The target is a DUF3077 domain-containing protein from Gammaproteobacteria.

Target sequence: MLKIVPDPPSPQDHAHFLEDTLVRALEYAFCALTVANQAVQLKPRSPGAILMLAAAHEMEAVRTLLESALAQVQHSAQTPSEPPTLH

Starting minibinder sequence: SEAVMRAIDREVGRILGEVFRIVLEILRAMKRQGDDWRRAKRRLQAARARAIEIREQAPPPIRREIERFLRELDRV

Predicted structure:
């Protein structure tokens, strides 16, 4: 398929991107928990604990992405700029 | 050991709680700014059934965080 030229972001696209980011983050967190819970039930002594800590590590990466998104939302609120499109 | 496993469960619950807290903070910020937060809230609420399935098998620290998240999400 032909590759579409990326459109510039708009205020509506920014909100939609945030929405998708939130949903993806939640899905990733639940996937990590599902794997961790299965691993703990299978072998709690050693391999289960390692897999649970690996899942925690993956959720920490998700938290970092969400913190970046939160900072961007807060920055937009503190530094309002009017788009010069229909002003 | 049991003590180590309980400590790991608490740490996983702590990190999960931080993830949920930030998700809710972003949703609340979208609401304050007049963004399309209602659609985002509905899509997050669609994960309720999966969250309940995970909760039923989760250790107490993780179960508590899932329950808190679902409750706070509904209140947004």

All structures and binding effects described here come from computation, not from experiment.

## Trial 1: I26Y

Under I26Y, the predicted affinity of the binder moves downward. Binder I26, on helix 1, sits against target L22, L66, A69 and L70, an entirely aliphatic patch. The tyrosine variant cannot be placed reliably on the target, so its contacts are unknown. A large ring with a polar tip probably fits poorly among these side chains. The starting design remains the baseline.

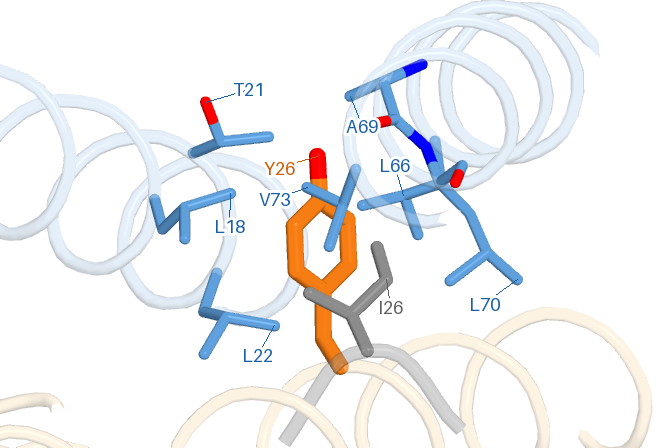
I26Y near target L22, L66, A69 and L70, with the old side chain gray, the new one orange and target residues blue. The close-ups each come from a single predicted structure, whose polar contacts are dashed; some don't hold up in repeat predictions, and the text doesn't count them.

## Trial 2: I54S

If I54S is made, binding to the target is predicted to be poorer. On binder helix 2, I54 covers target F30 and L33, whereas the serine variant yields no dependable complex. Serine is small and polar, so the likely cost is lost hydrophobic packing. The change is dropped.

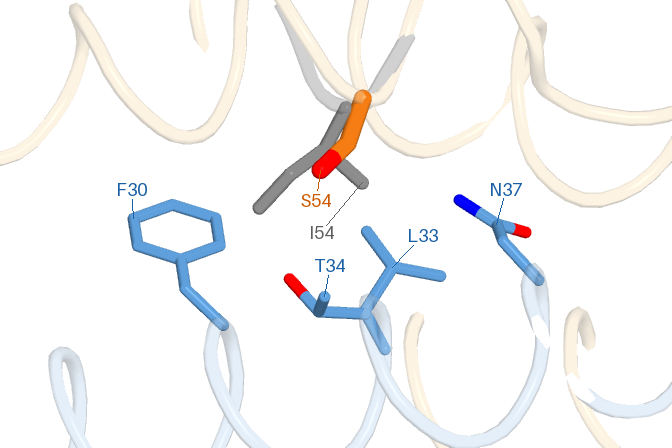
I54S beside target F30, L33, T34 and N37.

## Trial 3: A51I

Against the target, the A51I variant is predicted to perform worse than the baseline. Binder A51, about a turn from I54, also touches target F30. With isoleucine, the binding arrangement becomes uncertain. Where a methyl group already reaches an aromatic ring, a branched side chain may simply crowd it. Alanine stays.

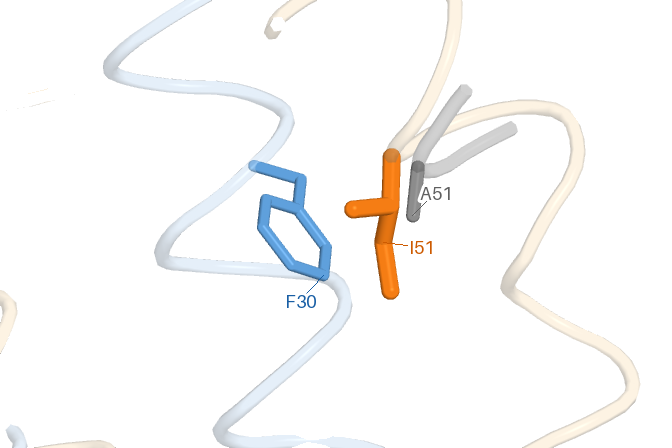
A51I next to target F30.

## Trial 4: F69Y

Modeling suggests that, upon F69Y, the binder retains its affinity. From binder helix 3, either ring rests on target L26. The added hydroxyl makes no new contact with the target and appears to be tolerated. The baseline keeps phenylalanine.

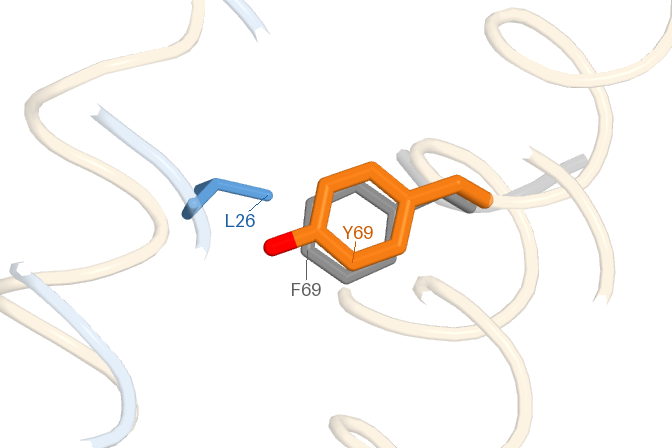
F69Y next to target L26.

## Trial 5: L44Y

Under L44Y, the computed affinity falls. Binder L44, on helix 2, nestles against target L22, V23 and L26. No trustworthy placement emerges for the tyrosine variant. As at binder position 26, a rigid phenol is plausibly too bulky or too polar for an aliphatic site. Leucine stays.

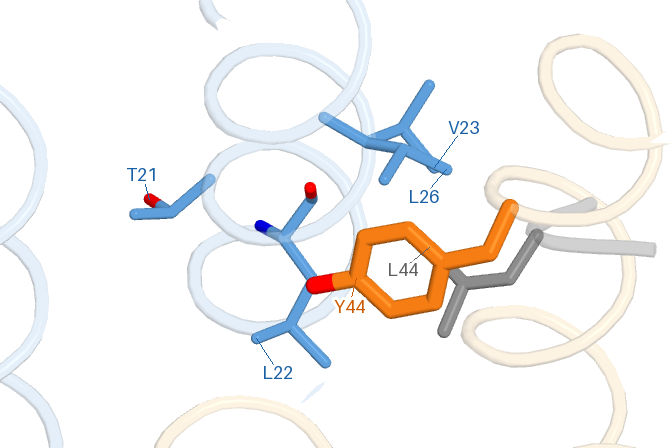
L44Y, laid onto the baseline's pose, near target L22, V23 and L26.

## Trial 6: R50K

If R50K is made, binding is expected to be comparable. Arginine and lysine at this position on binder helix 2 both lie against target F30. Each offers a long hydrocarbon stem ending in a positive charge, which may be why they are interchangeable here. The baseline is unchanged.

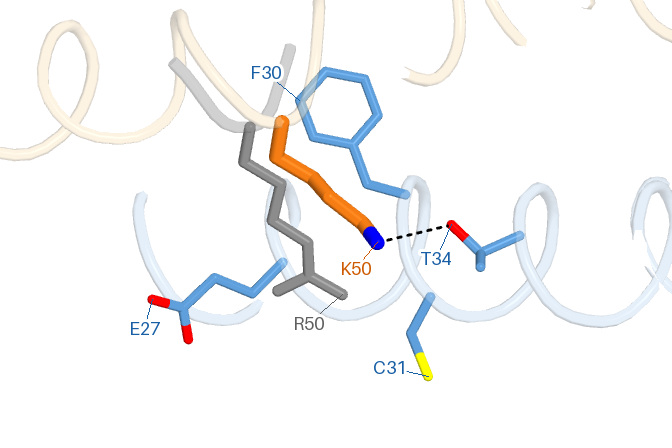
R50K among target E27, F30, C31 and T34.

## Trial 7: V19Y+A47V

The V19Y+A47V variant performs worse than the baseline in the predictions. Binder V19, on helix 1, fits against target V62, R63 and L66, while binder A47, on helix 2, touches target F30. The variant has no well-defined position on the target. Both changes add bulk, so crowding is a reasonable inference, but neither can be blamed alone. Both are dropped.

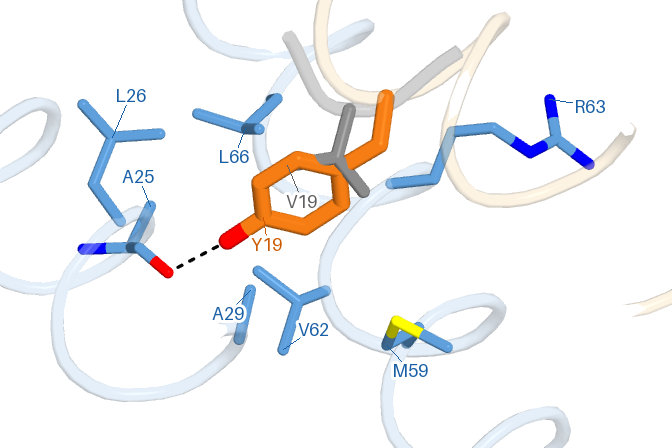
V19Y near target M59, V62, R63 and L66.

## Trial 8: R43I

Modeling suggests that, upon R43I, the binder loses affinity. R43, on binder helix 2, forms salt bridges with target E19 and D20 and also packs against target E19 and V23. The isoleucine variant gives no reliable complex. Isoleucine cannot pair with an acidic group, so losing the salt bridges is the likeliest explanation. Arginine stays.

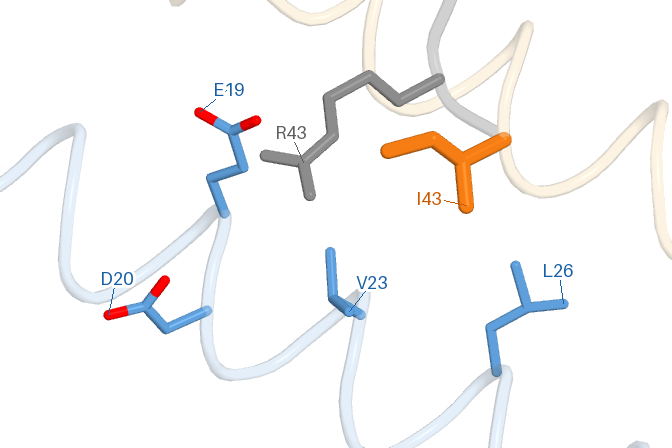
R43I facing target E19, D20, V23 and L26.

## Trial 9: I8L

Under I8L, the predicted affinity moves upward. Near the start of binder helix 1, both isomers contact target A49, M52 and L53. The differences appear nearby, where binder M5 gains target G48 and binder V12 gains target A56.

Leucine branches farther from the backbone than isoleucine and generally suits a helix better, which may help this segment settle against the target. The I8L variant becomes the baseline.

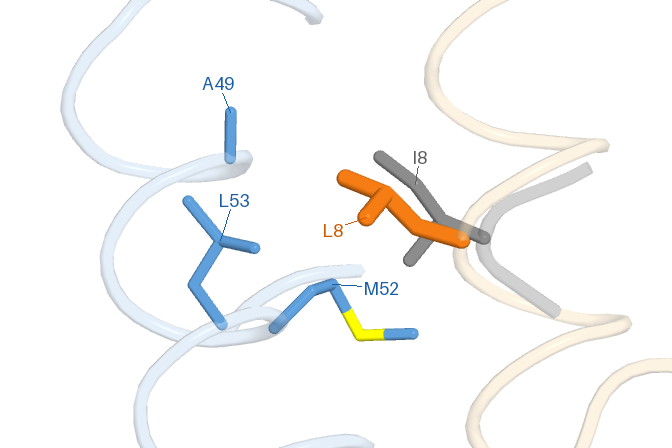
I8L beside target A49, M52 and L53.

## Trial 10: V23I+D35L

If V23I+D35L is made, binding is predicted to be far better. On binder helix 1, V23 touches target L22 and L66, and the longer isoleucine also reaches target L26. In the following binder loop, D35 has no stable partner on the target, whereas leucine meets target A15. Binder A29 also picks up target V73.

One change may fill space in the central hydrophobic patch while the other extends nonpolar contact at the edge. Their shares of the gain cannot be separated. Both join I8L in the baseline.

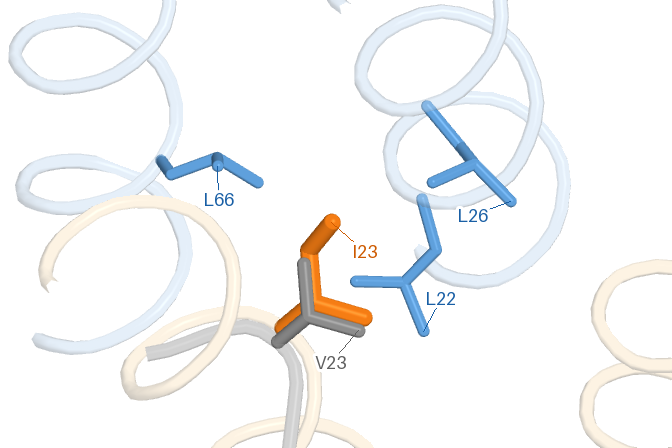
V23I among target L22, L26 and L66.

## Trial 11: L35F+I54M

Against the target, the L35F+I54M variant is computed to perform worse than the baseline. In the binder loop, L35 touches target A15, and phenylalanine adds target P11, H14 and L18. On binder helix 2, M54 keeps isoleucine's contacts with target F30 and L33 and the backbone hydrogen bond to target N37, while adding target T34.

Elsewhere, binder F20 loses target F30 and binder I62 loses target L33. The new side chains may gain local contacts at the expense of the overall fit, though either change could be responsible. Neither is kept.

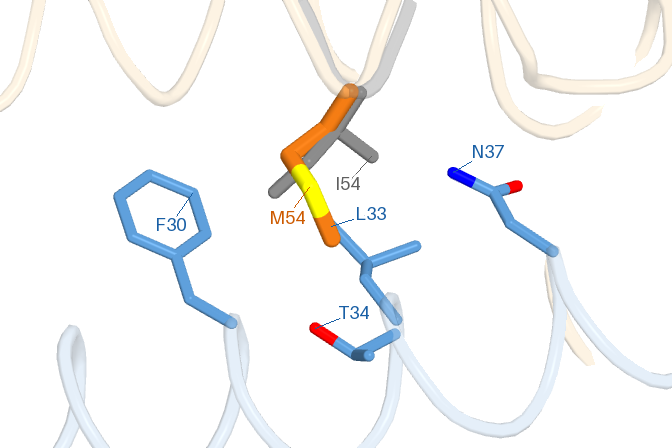
I54M beside target F30, L33, T34 and N37.

## Trial 12: A47M

Modeling suggests that the binder holds its affinity upon A47M. Alanine at this site on binder helix 2 touches only target F30, while methionine also reaches target V23, L26 and E27. The site evidently accepts a longer, flexible side chain, but the contacts do not explain why the extra packing brings no gain. The baseline keeps alanine.

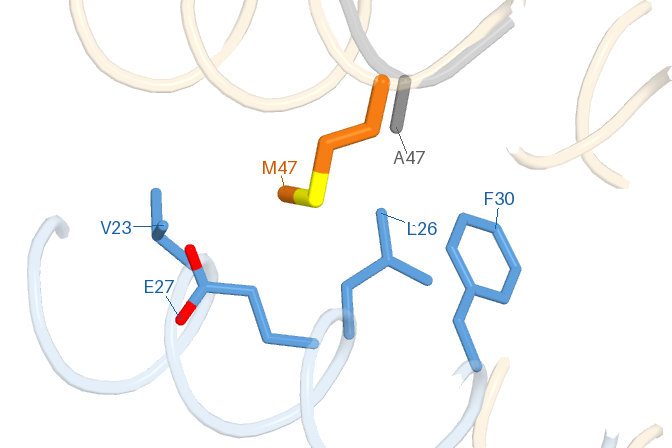
A47M near target V23, L26, E27 and F30.

## Trial 13: I15T

Under I15T, the predicted affinity stays about level. Binder I15, on helix 1, meets target A56, M59 and E60, and threonine trades target A56 for R63. Binder M5 gains target P44 and binder V19 gains target M59, while binder I23 loses target L26. These partly charged surroundings may explain why a small polar residue is tolerated. The change is not carried forward.

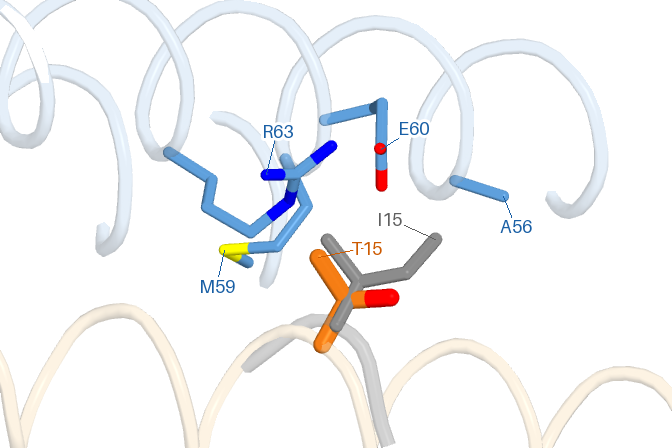
I15T among target A56, M59, E60 and R63.

## Trial 14: D9E

If D9E is made, binding is expected to be better. On binder helix 1, aspartate only grazes target K43 and M52, and glutamate is similarly marginal against target V40 and M52. Packing shifts elsewhere: binder M5 exchanges target A49 for M52, binder V19 gains target M59, and binder I15 and F20 lose target A56 and L26, respectively.

These contacts offer no clear explanation. Glutamate favors helices more than aspartate does, so a steadier helix is one possibility. D9E enters the baseline.

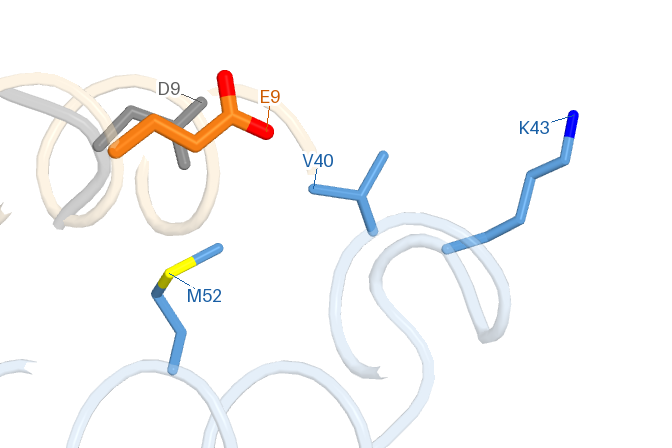
D9E near target V40, K43 and M52.

## Trial 15: F69I

The F69I variant is predicted to perform on par with the baseline. Binder F69 reaches target L26 from helix 3, but isoleucine makes no lasting contact with the target. Together with F69Y, this suggests that the ring's contact contributes little. The baseline is unchanged.

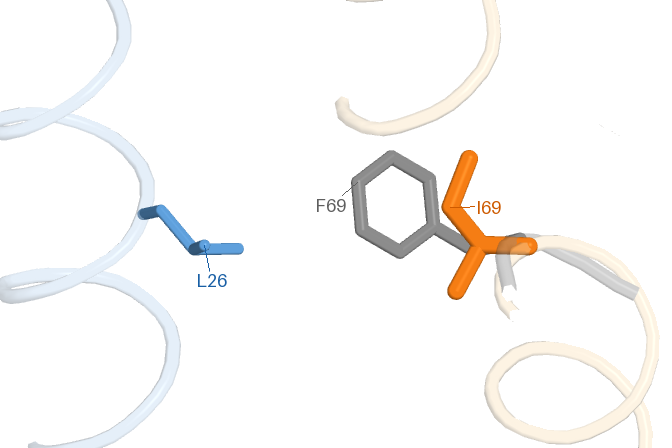
F69I shown with target L26.

## Trial 16: E18F

Modeling suggests that, upon E18F, the binder retains its affinity. E18, on binder helix 1, lies against target R63 and forms a salt bridge with it. Phenylalanine keeps the packing but gives up the charge pair. A close approach between like charges, binder E11 and target E60, also disappears, which may offset the loss. The baseline keeps glutamate.

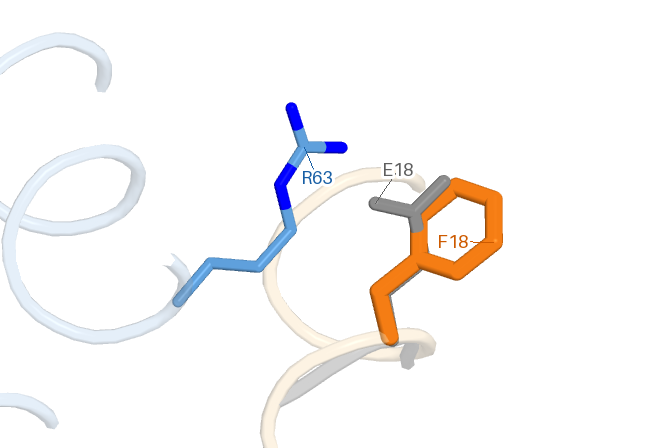
E18F next to target R63.

## Trial 17: L8I+L44M

Under L8I+L44M, the computed affinity hardly moves. In the current baseline, binder L8 touches target A49 and M52, and isoleucine adds target L53. On binder helix 2, M44 keeps leucine's contacts with target L22 and L26 but loses target V23. Binder E2 gains a salt bridge with target R45, and binder M5 and E9 pick up target A49 and M52, respectively.

Undoing I8L has no net cost here, perhaps because L44M compensates or because the intervening changes have reduced leucine's advantage. Neither change is kept.

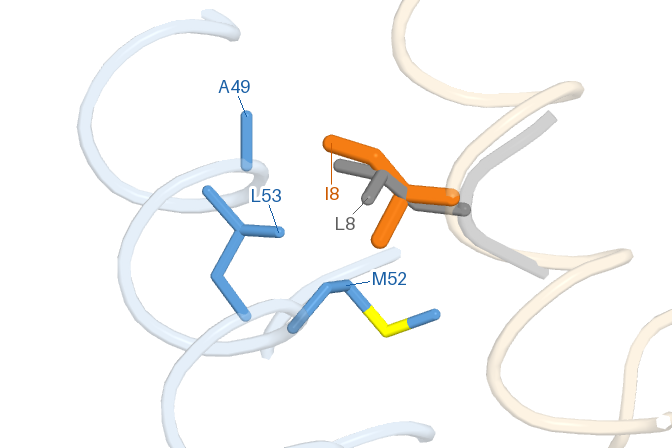
L8I beside target A49, M52 and L53.

## The resulting design

The best design overall carries I8L+D9E+V23I+D35L. It is predicted to bind far better than the start, and its interface is modeled with confidence.

Final sequence: SEAVMRALEREVGRILGEVFRIILEILRAMKRQGLDWRRAKRRLQAARARAIEIREQAPPPIRREIERFLRELDRV

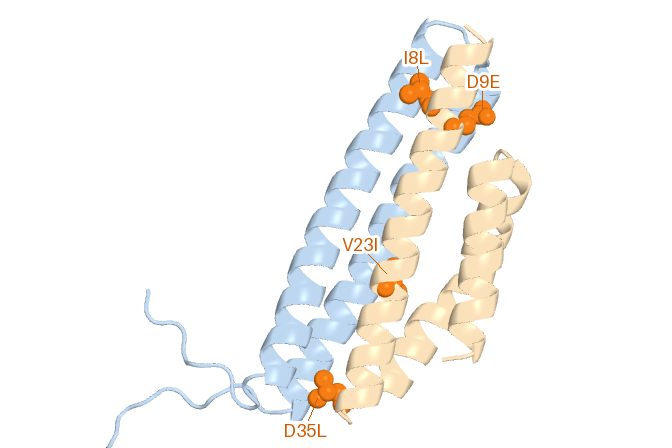
The whole complex, with the target pale blue, the binder pale orange and the side chains changed by I8L+D9E+V23I+D35L as orange spheres.

## What the target wants from a binder

The predictions favor closely fitted aliphatic side chains along the target's hydrophobic helical surface. Binder I26 and L44 cover the region around target L22, with binder V19 and I23 alongside on target L66. Around target F30 and L33, the preference is for a small residue at binder position 51 and a hydrophobic one, isoleucine, at 54. The acidic target pair E19 and D20 favors arginine at binder position 43.

The largest predicted gain comes from binder I23 and L35 together. Binder L8 and E9 each help when introduced, possibly because they suit a helix. Binder positions 15, 18, 47, 50 and 69 tolerate the single changes tried.

The predictions argue against tyrosine at binder position 26 or 44, isoleucine at 43 or 51, serine at 54, and the pairs V19Y+A47V and L35F+I54M. They favor preserving the existing fit over adding bulk merely to touch more of the target.